The target is an MmcQ/YjbR family DNA-binding protein, possibly just one domain of it.

Target sequence: MAVIEDVRALGTQLERSYPVYVHGRLKFRVGQIVYVAFSLDESVMGFAFPKEERAALVGGDPRKFQMPSATDLRFNWVHADLASLEPAEARELVVDAWRMVVPQKLARAYDLAHPDGPG

Starting minibinder: GEESEEEIEEFRREFRSGVRAAARRYFEENGLEEGKVTAKEFRIILDEAGYNPAGPLLVENEDEELTVEELLERLLEQYEEMDEHFDV

Modelled complex:
Amino acid sequence: MAVIEDVRALGTQLERSYPVYVHGRLKFRVGQIVYVAFSLDESVMGFAFPKEERAALVGGDPRKFQMPSATDLRFNWVHADLASLEPAEARELVVDAWRMVVPQKLARAYDLAHPDGPG
Amino acid sequence: GEESEEEIEEFRREFRSGVRAAARRYFEENGLEEGKVTAKEFRIILDEAGYNPAGPLLVENEDEELTVEELLERLLEQYEEMDEHFDV
């Protein structure tokens, strides 16, 4: 069962990533790009994910993953219920989302440095 | 905050520079004069610049042709919109 504390450090430690609060809600950004966001009660994590693969993710485990709101359907974005995730699973989703928003060179350097993932 | 604004401006500067360089290579490699491109061609340019295409430009009309500068600015505007709307 994951909680926001299982992934908070990644929002600071991943290269070019920084955490920010917007209207009391935590977000992780690279530059201008939000790649992870949390609900106000911190129970839901939104994260960057390819929209072409999103329906399969949600359909495969709808208790764990949910479609974003109607206004966000056009973006590469999906929701997860944090409590339904293992901590290592939640961390891998954050790193995957970060890979989508940094230059590929940085993502490859991370992968070389972390062959077993974020832990 | 202030560091957030500096991060955004640094990102924009670097992103513009990388995309412009990739666009010049794209036009040269294809024997094309600098001009207008479709969103599909712009996504190729983004891939050449080393960005993951999973965060690509969203357009209403895939056949619309715009300059690389226009598409670049449209994409940066899209990133700002995403930041405003991704309140979970």

All structures and outcomes here are computed, and none has been checked by experiment.

Trial 1 combines His85→Asp and Phe86→Thr near the binder's C-terminus. His85 only grazes the target's Asp72, while Phe86 rests against its Val34, Asp72, Phe75 and Trp77. The pair is predicted to be tolerated, with no real gain, and is not kept. Asp85 forms a salt bridge with the target's Arg74, and the binder's Asp87 gains backbone hydrogen bonds, but Thr86 no longer reaches Val34. Gains and losses may cancel.

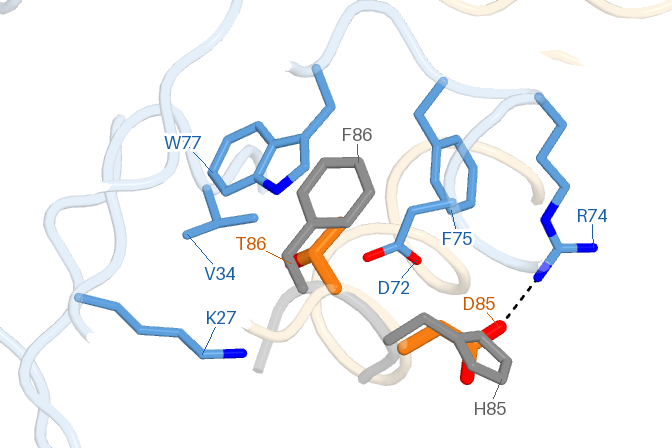
Phe86→Thr and His85→Asp near the target's Asp72, Arg74, Phe75 and Trp77, with old side chains gray, new ones orange and target residues blue. Dashes in these pictures mark polar contacts in a single prediction; the text counts only contacts that most of the models share.

Trial 2 makes Arg12→Glu in helix 1 and Gln78→Arg in helix 3. Arg12 hydrogen-bonds to the target's Gln32, and Gln78 lies against its Phe75. The predicted effect is negative, and both edits are dropped. The variant has no reliable placement on the target, so there are no new contacts to read, and either charge change could be responsible.

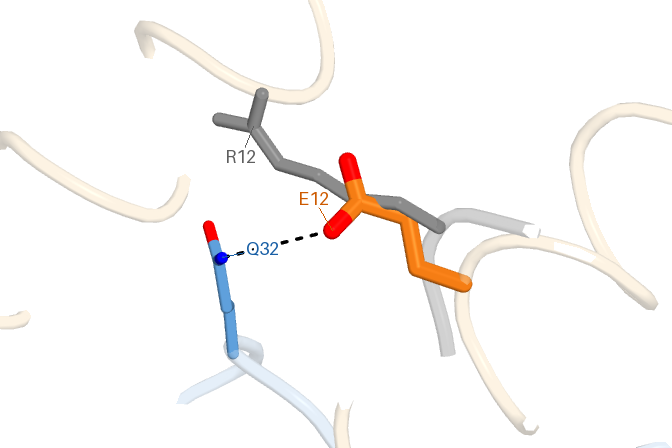
Arg12→Glu beside the target's Gln32.

Trial 3 pairs Glu7→Ser with Asp83→Val. Glu7, in helix 1, leans on the target's Tyr18. Asp83, in helix 3, forms a salt bridge with the target's Arg29, touches Val34 and hydrogen-bonds through its backbone to Lys27. This variant is computed to be unfavorable and is set aside. Its binding mode is uncertain. Losing the charge that pairs with Arg29 is a plausible cause, though the shorter side chain at position 7 could also matter.

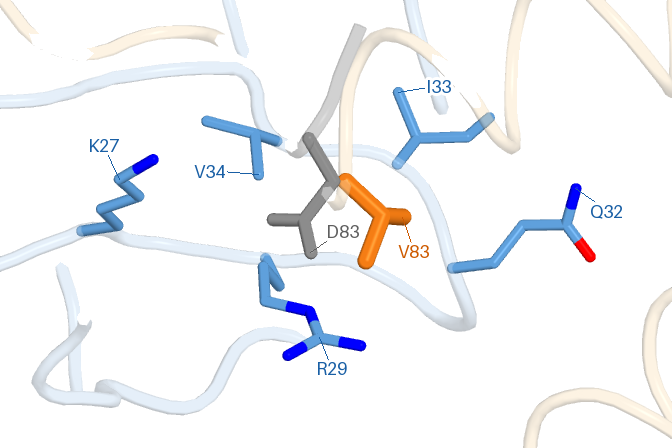
Asp83→Val near the target's Lys27, Arg29 and Val34.

Trial 4 is Phe86→Leu, changing the tail residue that meets the target's Val34, Asp72, Phe75 and Trp77. The edit is predicted to be advantageous and enters the working design. Leucine keeps these contacts except for Val34, and the binder's Asp87 gains backbone hydrogen bonds to the target's Asp72 and His79. A smaller side chain may let the tail settle closer. The same bonds appeared in the threonine variant without a net gain, so leucine's greater hydrophobic surface may count too.

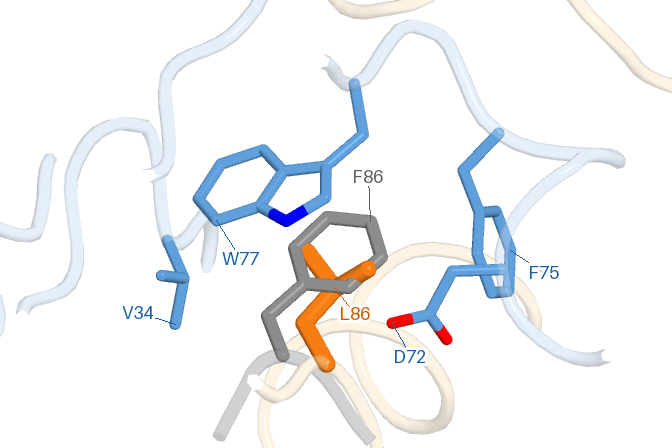
Phe86→Leu among the target's Val34, Asp72, Phe75 and Trp77.

Trial 5 makes Ile8→Asn in helix 1, where the isoleucine sits against the target's Gln32. The result is expected to be a much weaker binder, so Ile8 stays. Asparagine still touches Gln32 and even adds a hydrogen bond to the target's Arg29. That bond probably cannot make up for the lost nonpolar surface, and asparagine is also less suited to a helix.

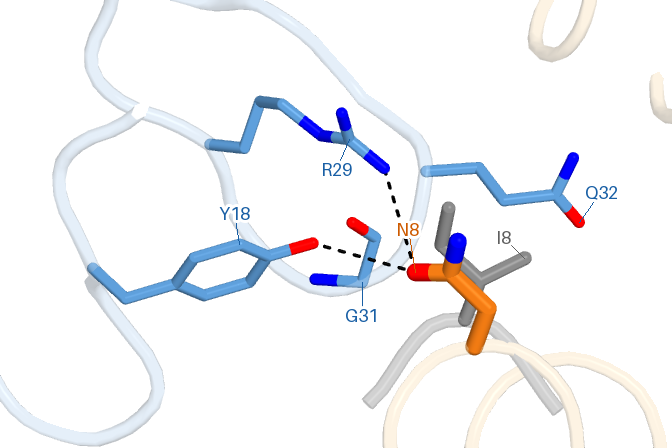
Ile8→Asn near the target's Arg29 and Gln32.

Trial 6 combines Ile8→Gln with Leu58→Tyr. Ile8 contacts the target's Gln32, and Leu58, in a binder loop, lies against the target's Arg74 and Phe75. Together the edits are far inferior by the score, and neither is kept. Gln8 only brushes Arg29, Tyr58 keeps Arg74 but loses Phe75, and the binder's Ser4 loses its hydrogen bond to Arg29. Both sites give up nonpolar contact, and this trial cannot divide the blame.

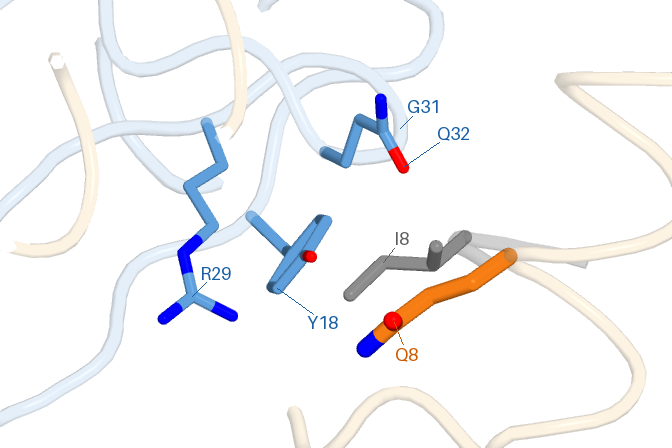
Ile8→Gln near the target's Tyr18, Arg29 and Gln32.

Trial 7 is Tyr51→Ala, at a loop residue that rests on the target's Pro103. The predicted effect is negative, and the tyrosine remains. Alanine hardly reaches Pro103, and the salt bridge between the binder's Glu14 and the target's Arg16 also disappears. Aromatic rings sit well against proline, and a methyl group is probably too small to substitute.

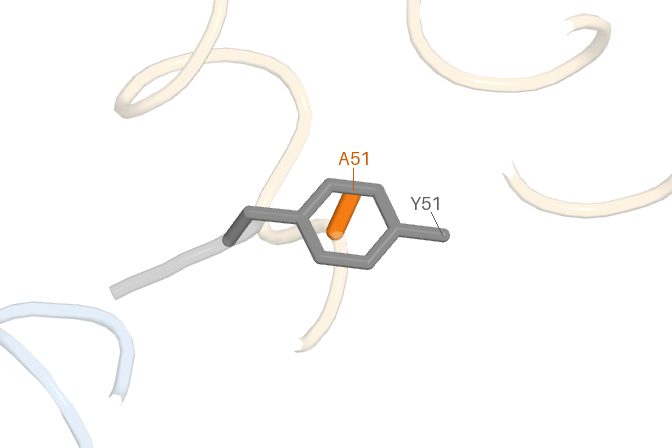
Tyr51→Ala, with the old binder overlaid on the new pose and no target residue close enough to draw.

Trial 8 makes Phe11→Ser in helix 1, where the ring covers the target's Gly31, Gln32 and Ile33. This is predicted to be damaging and is discarded. Serine hydrogen-bonds to the target's Tyr18 and Gln32, and the binder repositions. Its N-terminus finds new hydrogen bonds, while its Ser4, Glu7 and Ile8 lose their original contacts. The ring seems to help hold helix 1 in place.

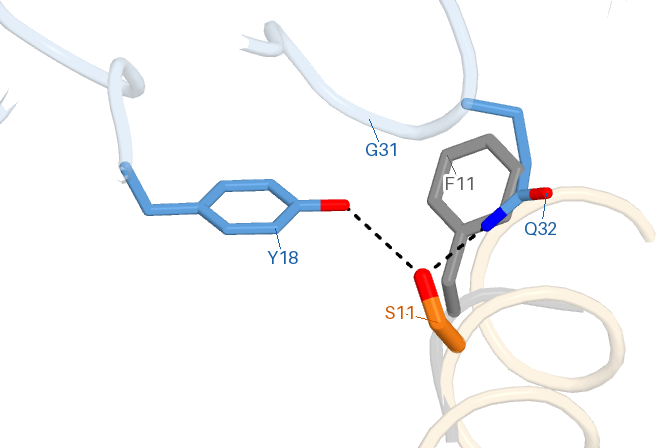
Phe11→Ser near the target's Tyr18, Gly31 and Gln32, with the old binder overlaid on the new pose.

Trial 9 is Val88→Trp at the binder's last residue. Valine nestles among the target's Ala37, Phe38, Ser39, Val44, Gly46 and His79, with a backbone hydrogen bond to Arg25. The edit is computed to be unfavorable, so Val88 is retained. Tryptophan keeps the hydrogen bond but loses Ala37 and Gly46 and leans on Arg25, which no longer forms a salt bridge with the binder's Asp87. The indole is probably too large to seat as deeply as valine.

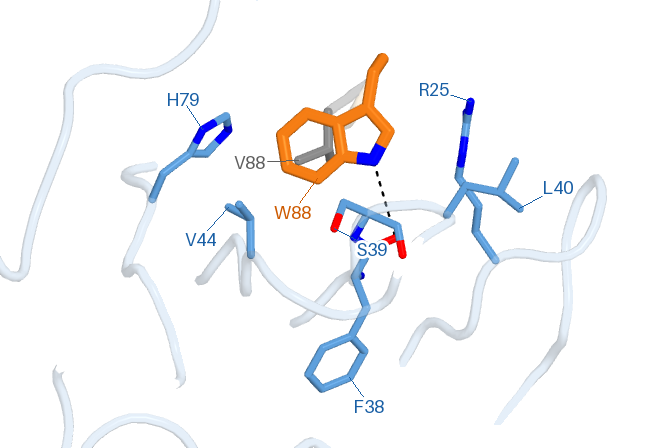
Val88→Trp near the target's Arg25, Phe38, Val44 and His79, with the old binder overlaid on the new pose.

Trial 10 makes Met82→Leu in helix 3, where methionine lies against the target's Phe75. The predicted effect is strongly negative, and the working design is unchanged. Leucine still touches Phe75, so the contacts do not explain the drop. A branched side chain may simply fit less well than flexible methionine.

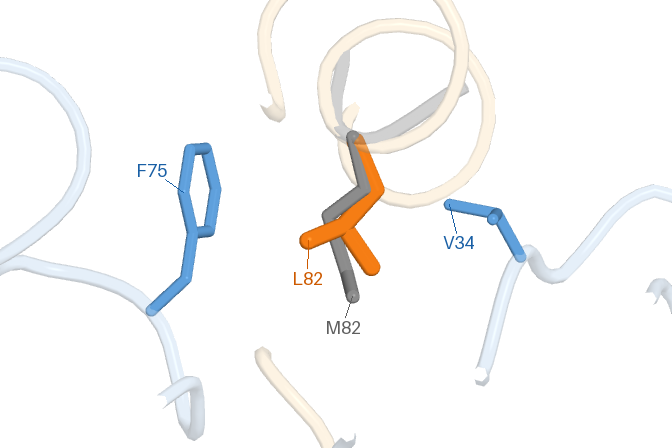
Met82→Leu near the target's Val34 and Phe75.

Trial 11 is Gly50→Tyr, at a loop residue whose backbone hydrogen-bonds to the backbone of the target's Gln104. The variant is inferior by the score and is dropped. The hydrogen bond survives and tyrosine adds contact with the target's Pro103, which leaves the result unexplained. One possibility is that the loop needs a backbone shape that glycine adopts more easily.

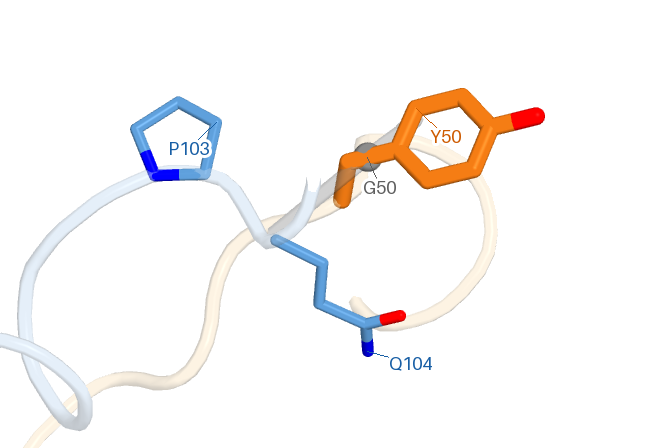
Gly50→Tyr beside the target's Pro103 and Gln104.

Trial 12 makes Asp87→Asn in the tail. The aspartate forms a salt bridge with the target's Arg25 and backbone hydrogen bonds to its Asp72 and His79. The variant is expected to be a weaker binder, and Asp87 stays. Asparagine merely rests against Arg25, without the salt bridge or those backbone bonds. Since the two side chains are so alike in shape, the charge is probably what holds this part of the tail.

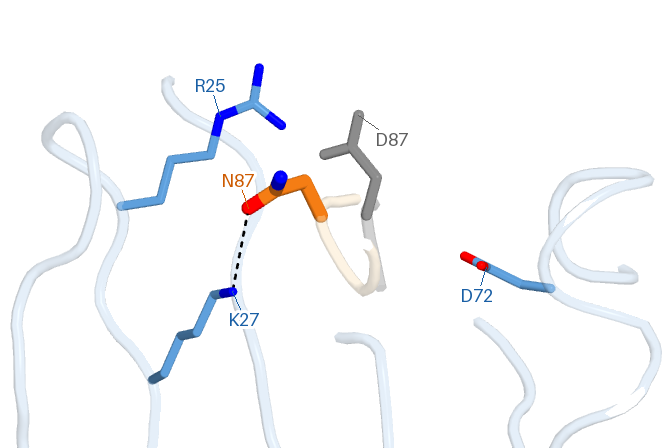
Asp87→Asn near the target's Arg25, Lys27 and Asp72.

Trial 13 is Ile8→Asp, again replacing the helix 1 residue that meets the target's Gln32. It is predicted to be highly damaging and is not adopted. Aspartate keeps Gln32 and forms a salt bridge with the target's Arg29, but the binder's Ser4 loses Arg29 and its Glu7 loses the target's Tyr18. Even a complementary charge seems a poor exchange for a hydrophobic side chain here.

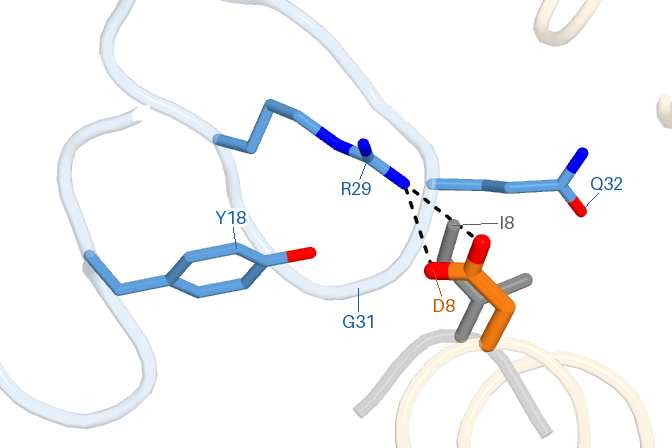
Ile8→Asp near the target's Tyr18, Arg29 and Gln32.

Trial 14 makes Ile8→Gln alone, at the same contact with the target's Gln32. The edit is computed to be very unfavorable, and isoleucine remains. Glutamine touches the target's Gly31 and Gln32, while the bond from the binder's Ser4 to Arg29 is lost. This edit is therefore enough to account for a large drop like that in trial 6, leaving the effect of Leu58→Tyr unknown. Because glutamine suits helices, polarity is the likelier problem shared by the replacements at position 8.

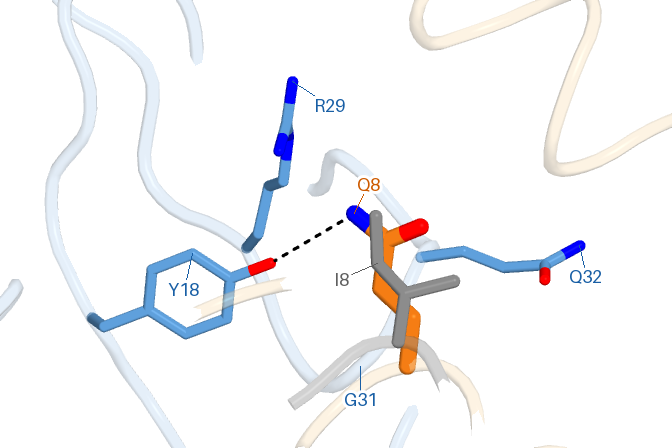
Ile8→Gln near the target's Arg29, Gly31 and Gln32.

Trial 15 is Phe11→Leu, changing the ring that lies over the target's Gly31, Gln32 and Ile33. The predicted effect is strongly negative, so Phe11 is kept. No dependable bound arrangement emerges. Taken with the serine result, this suggests that the site needs a broad, flat ring and that hydrophobicity alone is not enough, though it does not explain why leucine fares worse than serine.

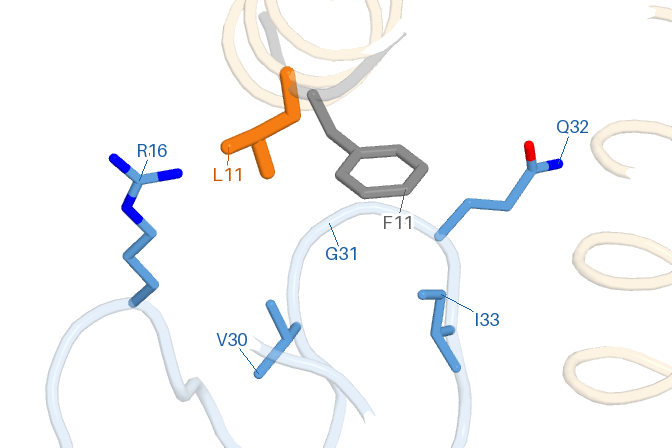
Phe11→Leu near the target's Gly31, Gln32 and Ile33, with the variant overlaid on the earlier design's pose.

Trial 16 combines Glu7→Arg in helix 1 with Tyr79→Phe in helix 3. Glu7 leans on the target's Tyr18, and Tyr79 on its Ile33. The pair is superior by the score, and both edits join the working design. Arg7 keeps Tyr18, while Phe79 touches Ile33 and Gln32. Arginine can interact well with an aromatic ring, and removing the hydroxyl may suit the nonpolar Ile33, but neither edit can be credited separately.

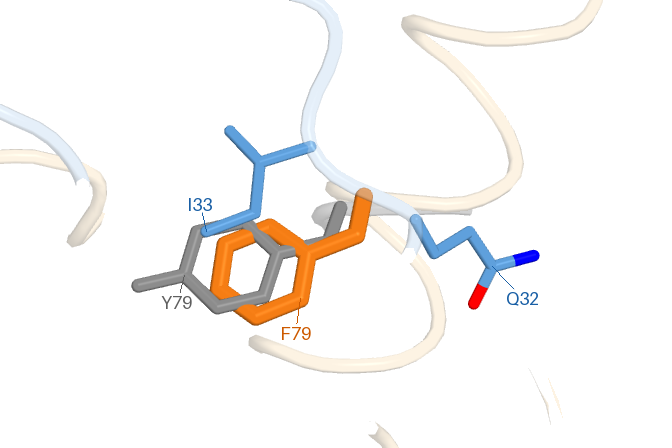
Tyr79→Phe beside the target's Gln32 and Ile33.

Trial 17 makes Pro56→Leu in a binder loop, where proline only skims the target's Asn76 and Met100. The variant is expected to be a stronger binder and becomes the working design. Leucine reaches the target's Val101, and the binder's Asp83 gains contact with the target's Gln32. The longer side chain probably uses a hydrophobic surface that proline could not reach.

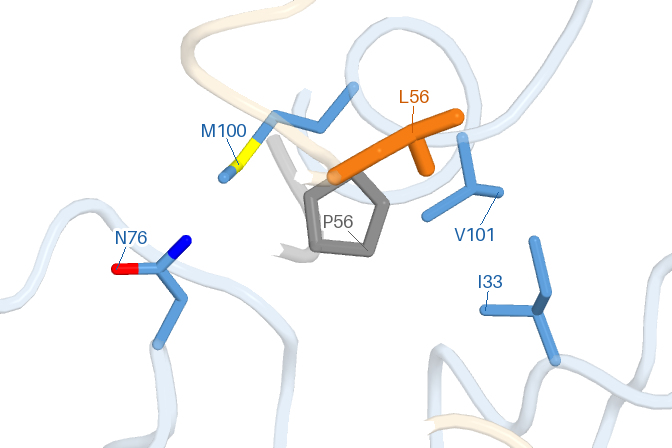
Pro56→Leu near the target's Asn76, Met100 and Val101.

Trial 18 is Glu80→Pro in helix 3, at a residue that makes only glancing contact with the target's Gln32. The edit is predicted to be severely damaging and is dropped. Proline sits closer to Gln32, but the binder's Leu56 loses the target's Val101, and contacts shift at its Asp83 and Val88. Proline cannot donate a backbone hydrogen bond, so it probably distorts the helix leading into the tail.

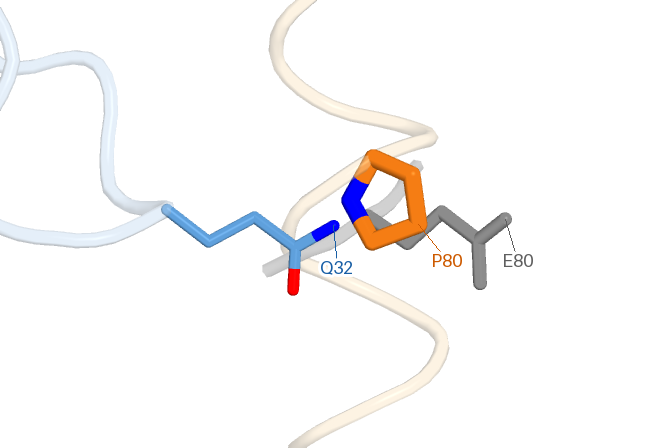
Glu80→Pro beside the target's Gln32.

Trial 19 makes Glu81→Gln in helix 3, where glutamate forms a salt bridge with the target's Arg74. The predicted effect is about neutral, and the working design keeps Glu81. Glutamine has only faint contact with the target's Arg74 and Phe75. This salt bridge apparently contributes little, perhaps because it is exposed to solvent.

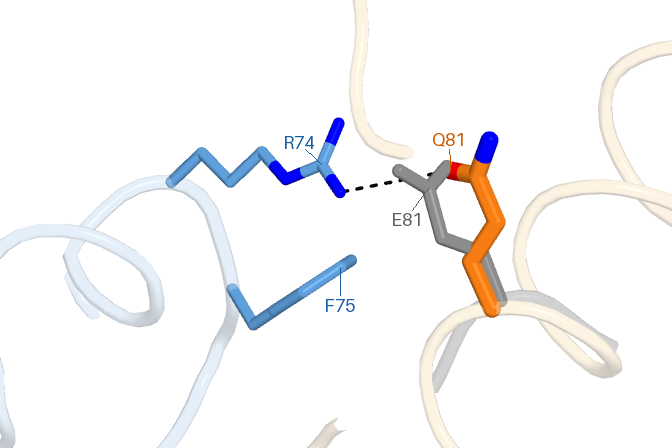
Glu81→Gln near the target's Arg74 and Phe75.

The best design overall is the one from trial 17, carrying Glu7→Arg, Pro56→Leu, Tyr79→Phe and Phe86→Leu. It is far superior to the start by the score, and its interface is predicted with confidence.

Final minibinder: GEESEERIEEFRREFRSGVRAAARRYFEENGLEEGKVTAKEFRIILDEAGYNPAGLLLVENEDEELTVEELLERLLEQFEEMDEHLDV

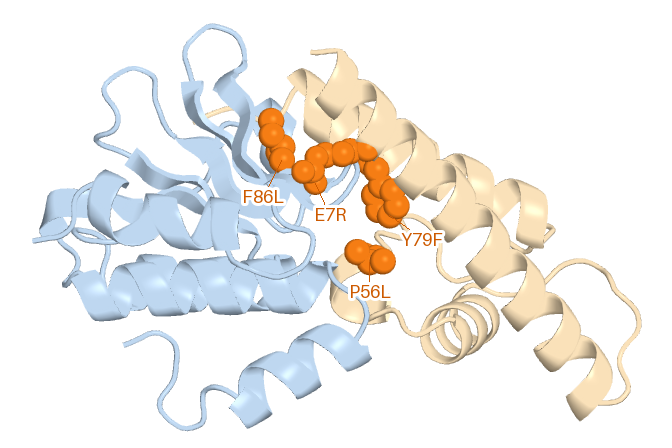
The whole final complex, with the target pale blue, the binder pale orange and side chains that differ from the start as orange spheres.

The predictions favor a binder whose nonpolar side chains closely fit this target. In helix 1, that means Ile8 and the ring of Phe11 against the target's stretch from Gly31 to Ile33. In the binder's loop, they favor Gly50 beside the target's Gln104, the Tyr51 ring on Pro103 and Leu56 reaching Val101. Helix 3 does best with Met82 against the target's Phe75, and Phe79 on Ile33 is favored in combination with Arg7 on Tyr18.

The tail is predicted to need a medium-sized hydrophobic residue at position 86 against the target's Phe75 and Trp77, a negative charge at 87 for Arg25, and a compact one at 88 among Ala37, Phe38 and Val44. The binder's Asp83, which pairs with the target's Arg29, also looks worth keeping, although it was never changed alone. The charge on its Glu81 appears optional.

The predictions argue against polar residues at position 8, even those that gain a hydrogen bond or salt bridge, and against removing the rings at 11 or 51. They also disfavor bulk at 50 or 88, proline at 80, and the seemingly conservative swaps to leucine at 82 and asparagine at 87.